The target is a flavodoxin-like domain-containing protein from Archaea.

Target sequence: MMCMKVLGIVAGPRKNGNTARLVKEVVKGAEEAGNETTLFYLSELDLNPLEANEDGYVYPDDGFTKLMPHLESMDAMVLGTPIYYDHVSSRAKLFIDRLYYYSKSHGAEYRKRIKDDIKFISVFTCGWDNPNVYGEVVEWLNDRMSHYWNMEVHGSLKAHGTGNNPVNENEDLLDKARVLGKSL

Starting minibinder sequence: GLSPKQYKKLAQRIAREYVRLDDEGKLTEEEKEKVREIFDKLAKGAQSPEEKKELFRELMRIVLGEDDDDLN

Computed backbone of the complex, before any changes:
């Protein structure tokens, strides 16, 4: 059986929050299936926005540097974000912006540092207790990761009404997370 | 029978469909419990080839609605 390297990324503000809990369950499923797993909390990394000057973009040497070896070796990414103000969190967007470092517009050799056959799982949490909202946010994230990085979307999870139904009490959702992780 | 790589791809397809069907409310509690049990067994490994084939046959029946002709 091929051992995959699975990178979990939590773009929520708390290590013990709903987003973190759901990402951790996917990653746990992957680990139980014999894969290598690594988990980062973006809230613990010193990530800064891209800078620019007259010569082009300036990529800060910050917490992103710690992610780079894992981004370059991963076979799968699990990216989790709360939905704030109708979209992915500012932390999630910041992380996505920093992937521009690897853009082929920066040089073909930069793009080649990211594999072409990465599996992708997206994870969302929102306070609104309505399962029929934010489908467009899920579609946006999945489409952009597929478009720019040729990632294969393996699945998505979205928790609703997390104030009254926390992820850690949502057994059905946690079971789905484990199944997605185990099937990577 | 299927190769290990083919079983892996089938498991990936089944897992995605399982999540989609559950989101749409199309699985009973019994069906969901059975799917969970099978994925737990597959993750632990140690199945004979025949046991693995039977587990995937059951997953395909529950989630894909397919008979077992593709496993023979």
């Amino acid at each position: 059986m091929m051992c995959m390297k699975v990178l979990g990324i939590v773009a929520g503000p708390r290590k013990n929050g709903n987003t973190a809990r759901l990402v951790k369950e996917v990653v746990k499923g992957a680990e139980e299936a014999g894969n290598e797993t690594t988990l980062f909390y973006l809230s613990e990394l010193d990530l800064n926005p891209l800078e620019a000057n007259e010569d082009g973009y300036v990529y800060p040497d910050d917490g992103f540097t710690k992610l780079m070896p894992h981004l370059e070796s991963m076979d799968a990414m699990v990216l989790g974000t709360p939905i704030y103000y109708d979209h992915v969190s500012s932390r999630a967007k910041l992380f996505i912006d920093r992937l521009y470092y690897y853009s082929k517009s920066h040089g073909a050799e930069y793009r080649k540092r990211i594999k072409d056959d990465i599996k992708f799982i997206s994870v969302f949490t929102c306070g609104w207790d309505n399962p029929n909202v934010y489908g467009e946010v899920v579609e946006w994230l999945n489409d952009r990761m597929s478009h720019y990085w040729n990632m294969e979307v393996h699945g998505s999870l979205k928790a609703h009404g997390t104030g009254n139904n926390p992820v850690n009490e949502n057994e059905d959702l946690l079971d789905k997370a484990r199944v997605l992780g185990k099937s990577l | 029978g299927l190769s290990p790589k083919q079983y892996k791809k089938l498991a990936q397809r089944i897992a995605r469909e399982y999540v989609r069907l559950d989101d749409e409310g199309k699985l009973t509690e019994e069906e969901k419990e059975k799917v969970r049990e099978i994925f737990d067994k597959l993750a632990k490994g140690a199945q004979s080839p025949e046991e693995k084939k039977e587990l995937f046959r059951e997953l395909m029946r529950i989630v894909l609605g397919e008979d077992d002709d593709d496993l023979n």

All structures and binding effects described here were computed rather than measured, and would need confirming by experiment.

The first step introduced Q12N/V19W into the starting design, and the modelled interface deteriorated sharply. In the binder's first helix, Gln12 had rested against target His154 and hydrogen-bonded to the backbone of target Leu184, while Val19 had nestled against target Lys176 and Leu180. The variant could not be placed reliably on the target. Asparagine may have been too short for the hydrogen bond, or tryptophan too large for the valine's space. The starting design remained the incumbent, the best design so far and the basis for the next step.

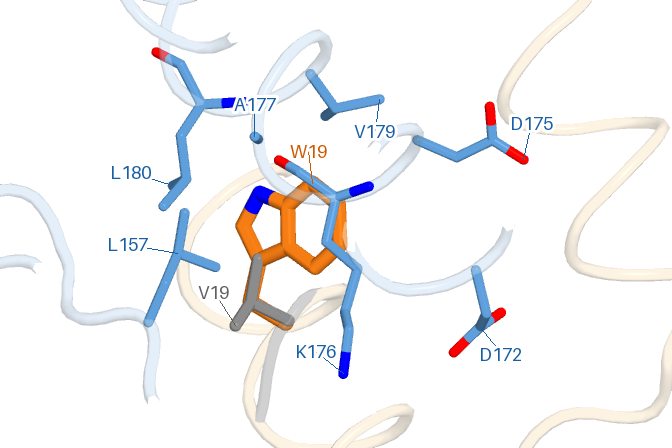
V19W overlaid on the earlier pose near target Leu157, Lys176 and Leu180, with the old side chain gray, the new one orange and target residues blue. Dashes in these pictures mark polar contacts in a single prediction; some don't hold up in repeat predictions, and the text doesn't count them.

With E29K, the design was expected to be a stronger binder, and it became the incumbent. Position 29, in the binder's second helix, made no lasting contact with the target as either glutamate or lysine, so direct contacts did not explain the gain. One possibility is that a more positive helix better complemented the target's acidic Asp172 and Asp175 from a distance.

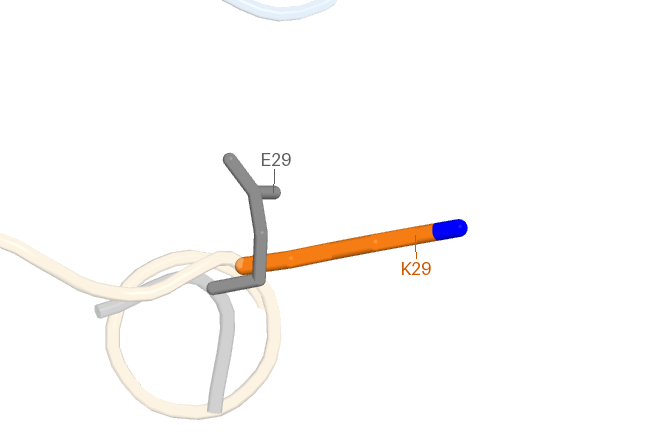
E29K, with no target residue near enough to be drawn.

Next came K8Q/A15R/D23L, which was expected to be a much weaker binder and was discarded. Binder Lys8 had touched target Met1 and hydrogen-bonded to the Leu184 backbone, Ala15 had grazed target Val179, Leu180 and Ser183, and Asp23 had formed a salt bridge with target Lys176. No dependable binding arrangement emerged for the variant. Leucine cannot form that salt bridge, and arginine may have overfilled the alanine's space, but the effects could not be separated.

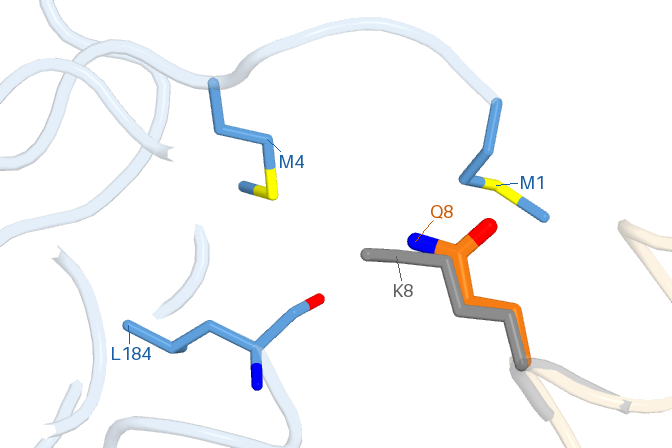
K8Q overlaid on the earlier pose, beside target Met1, Met4 and Leu184.

The fourth step combined E33R/R36A/K44A, and the modelled interface improved. Binder Arg36 had lain against target Asp175 and formed a salt bridge with it; alanine kept the contact without the charge pairing. Binder positions 33 and 44 had no persistent target contact before or after. The salt bridge was thus dispensable in this combination, although the contacts did not reveal the source of the gain. All three mutations were carried forward.

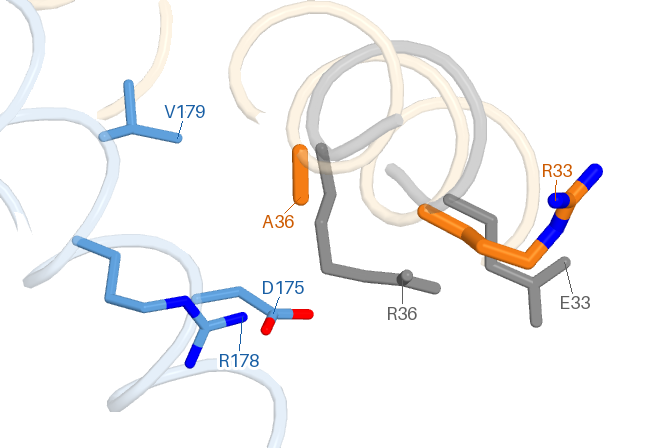
R36A and E33R with target Asp175, Arg178 and Val179.

D22S/A36V improved the modelled interface again and gave a new incumbent. Binder Ser22 still leaned on target Lys176, though without the aspartate's salt bridge, and Val36 met target Asp175 as alanine had. Valine may have offered a fuller packing surface. Serine may also have relieved repulsion, since Asp22 had sat near target Asp172 in the starting design. This step alone could not credit either mutation.

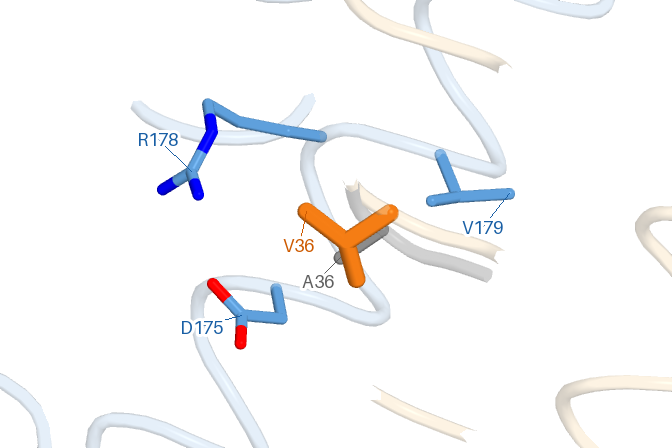
A36V beside target Asp175, Arg178 and Val179.

A11M left the modelled interface essentially unchanged. Binder Ala11 had only brushed target Ser183, whereas the longer methionine settled against it. A flexible nonpolar side chain probably gains little from covering a small polar residue, a reminder that more contact need not mean a better design. The incumbent kept Ala11.

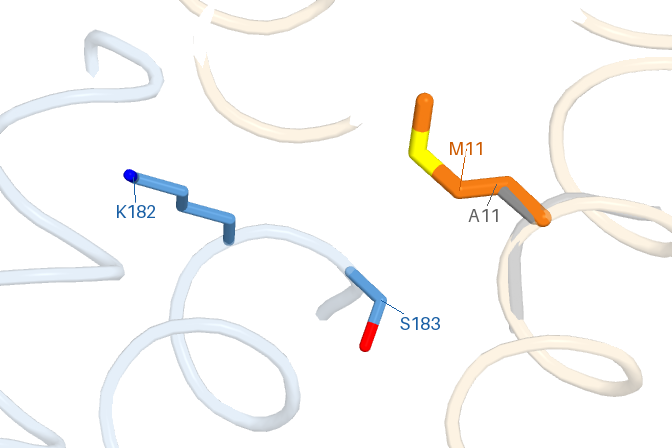
A11M with target Lys182 and Ser183.

The seventh step, A43S, was expected to bind about as well as the incumbent. Like the alanine before it, binder Ser43 sat against target Ala33 and Lys182. The site apparently had room for a hydroxyl group but offered it no useful new interaction, and the mutation was not kept.

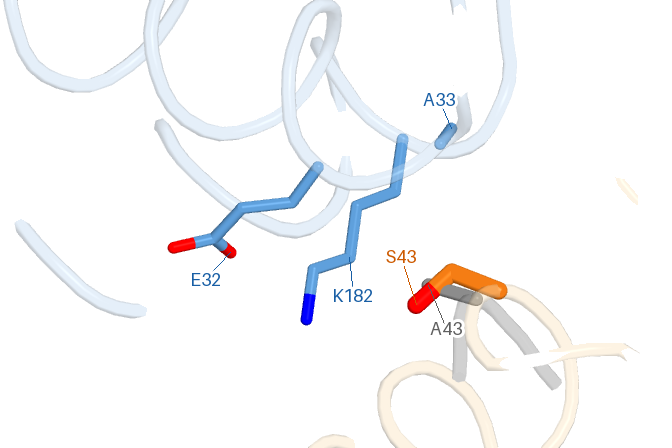
A43S near target Glu32, Ala33 and Lys182.

Under Y18E/V36R, the modelled interface deteriorated severely. Binder Tyr18 had covered target Lys176 and Val179, and Val36 had touched target Asp175, but the variant had no credible placement and was dropped. Arginine at position 36 had been compatible with the starting complex, so suspicion fell mainly on Y18E. Glutamate could in principle pair with a lysine, but it lacks the broad ring that can lie across a valine and the hydrocarbon part of a lysine side chain.

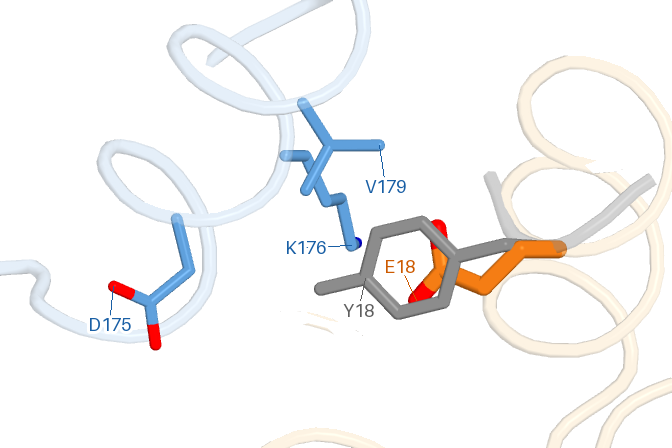
Y18E overlaid on the earlier pose, with target Asp175, Lys176 and Val179.

K8E/A11L/Y18L was expected to be a far weaker binder, and the incumbent stood. Binder Lys8 had made only glancing contact with target Met4 and Leu184, as had Ala11 with target Ser183, whereas Tyr18 had packed against target Lys176 and Val179. The variant's position on the target was too uncertain to read new contacts from. Leucine may have been a poor substitute for the aromatic ring, although the charge reversal at position 8 or the branching at position 11 could also have mattered.

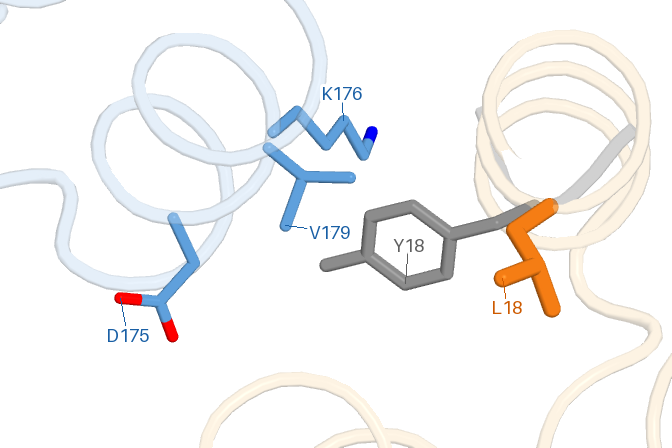
Y18L overlaid on the earlier pose, with target Asp175, Lys176 and Val179.

The tenth step made the single mutation F39I, and the modelled interface deteriorated markedly. Binder Phe39 had rested on target Val179. Isoleucine retained that contact and also reached target Lys182, but binder Ala43 lost touch with target Ala33. Replacing a flat ring with a side chain branched close to the backbone may have altered how the second helix sat. Here the loss could be assigned to one mutation, and Phe39 stayed.

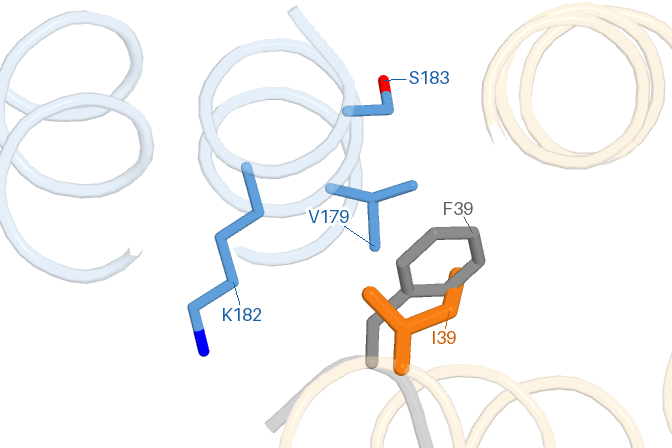
F39I beside target Val179, Lys182 and Ser183.

After S22D/D70A, the modelled interface held roughly steady, and neither mutation was adopted. Restoring binder Asp22 recovered the salt bridge to target Lys176 but also put a negative charge near target Asp172, so attraction and repulsion may have cancelled. Binder position 70, in a loop, had no stable target contact in either form. The result hinted that A36V had been the more useful half of the fifth step.

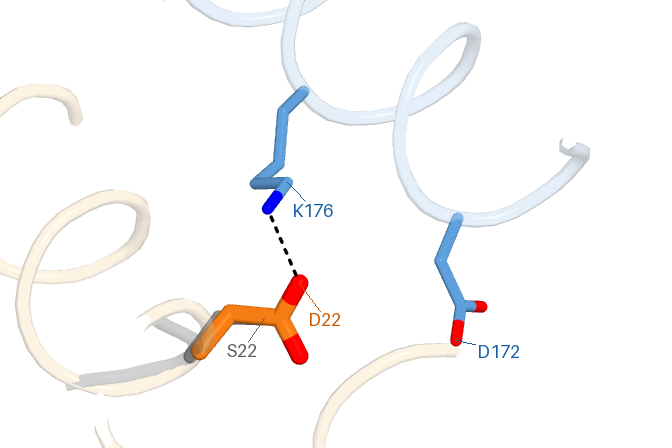
S22D with target Asp172 and Lys176.

K32G/F39I/A43L produced what was expected to be a much weaker binder, and it was set aside. Glycine removed the salt bridge between binder Lys32 and target Asp172. Binder Ile39 still met target Val179, Leu43 still met target Ala33 and Lys182, and Gln12 gained a hydrogen bond to the backbone of target Ser183. Because F39I had been very damaging alone, it could have accounted for this result, leaving the cost of the other two mutations unknown.

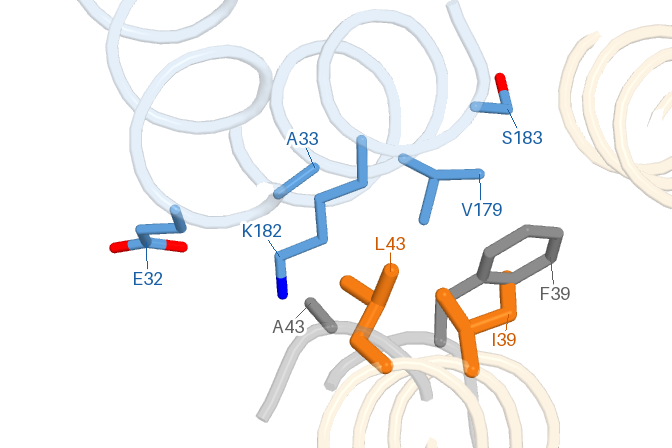
A43L and F39I among target Glu32, Ala33, Val179, Lys182 and Ser183.

In the thirteenth step, Y18F/V36A/D69S, the modelled interface deteriorated. Binder Phe18 preserved the contacts with target Lys176 and Val179, Ala36 still touched target Asp175, and loop position 69 remained without a regular partner. Elsewhere, binder Arg16 lost its hydrogen bond to target His154. Removing the tyrosine hydroxyl or shrinking the valine may have shifted the binder subtly, though the local contacts did not show how. The incumbent was retained.

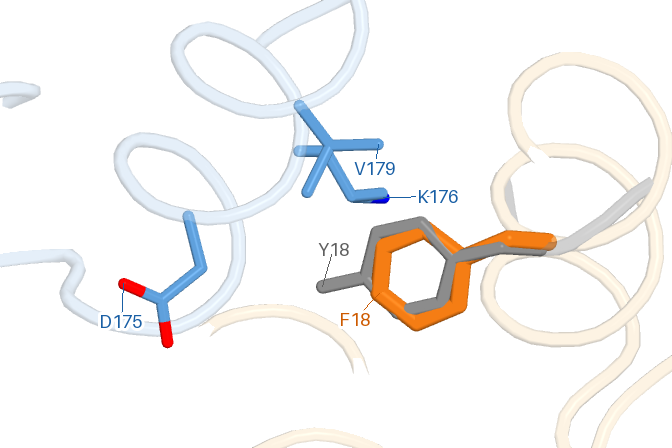
Y18F with target Asp175, Lys176 and Val179.

The variant carrying Q12T/A15F/K32N was expected to be a far weaker binder and went no further. It could not be docked with any certainty. Binder Gln12 had engaged target His154 and the Leu184 backbone, and Lys32 had paired with target Asp172; both replacements were shorter, and asparagine carries no charge. Phenylalanine also placed a large ring where Ala15 had skimmed target Val179, Leu180 and Ser183. Light contact by an alanine need not mean there is room to grow.

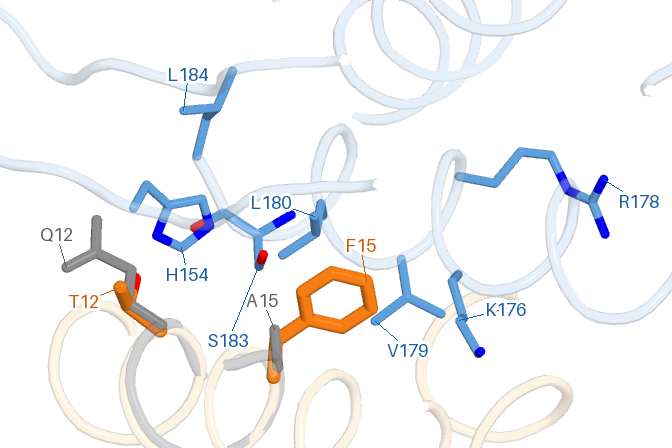
Q12T and A15F overlaid on the earlier pose, near target His154, Val179, Leu180, Ser183 and Leu184.

With A15S/R16F/F39V, the modelled interface deteriorated greatly, so the incumbent stayed. Binder Ser15 gained a hydrogen bond to target Ser183, but Phe16 only grazed target His154 and Gly155, where arginine had both packed against and hydrogen-bonded to His154. Binder Val39 touched target Val179 and Lys182, much as isoleucine had in the tenth step. Binder Gln12 traded its hydrogen bond to the target's Leu184 backbone for one to Glu152. The new bonds apparently could not compensate for what was lost.

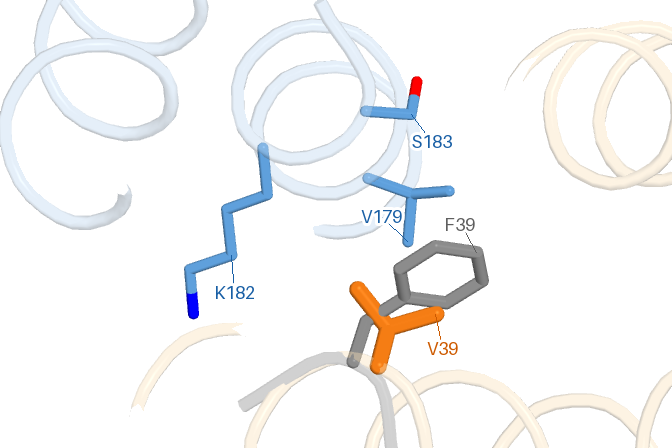
F39V beside target Val179, Lys182 and Ser183.

The sixteenth step, A15G/V19E/D40L, was expected to give a much weaker binder and was not carried forward. No trustworthy model of the complex resulted. Glutamate introduced a charge where binder Val19 had fitted against target Lys176 and Leu180, and leucine could not sustain the salt bridge from binder Asp40 to target Lys182. Glycine removed the small side chain of Ala15 and may have loosened the first helix. Any of these could have contributed.

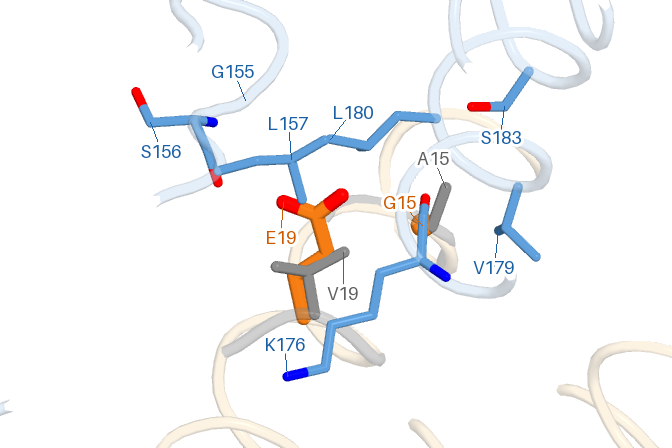
V19E and A15G overlaid on the earlier pose, near target Leu157, Lys176, Val179, Leu180 and Ser183.

The best design overall was the incumbent established in the fifth step, carrying D22S/E29K/E33R/R36V/K44A relative to the start. It was expected to be a far stronger binder than the starting design, and its interface was predicted with confidence.

Final sequence: GLSPKQYKKLAQRIAREYVRLSDEGKLTKEEKRKVVEIFDKLAAGAQSPEEKKELFRELMRIVLGEDDDDLN

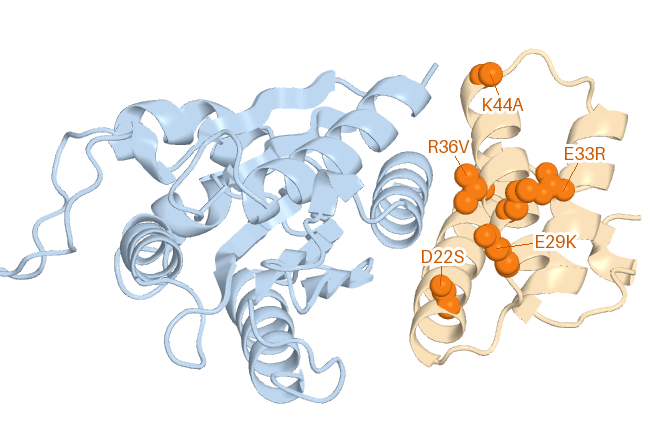
The whole final complex, with the target pale blue, the binder pale orange and the side chains that differ from the start shown as orange spheres.

The predictions favored a binder that laid two helices against the target helix bearing Lys176, Val179 and Leu180. At the center, they favored aromatic side chains at binder positions 18 and 39, a compact nonpolar one at 19 and alanine at 15. The evidence was most direct for Phe39, since the other three were changed only alongside other mutations. Around this core, binder Gln12 and Arg16 supplied hydrogen bonds to the target's Leu184 backbone and His154, while binder Asp23, Lys32 and Asp40 paired with target Lys176, Asp172 and Lys182, respectively. Valine suited binder position 36, position 43 accepted alanine or serine, and position 22 appeared to accept serine or aspartate.

The predictions disfavored swapping the aromatic rings for branched or charged side chains, as well as combinations that put bulk at positions 15 or 19, placed a charge at 19, or shortened Gln12. The predicted gains came from steps that left the core intact, changed residues at its edge or beyond, and made the binder's net charge more positive or left it unchanged.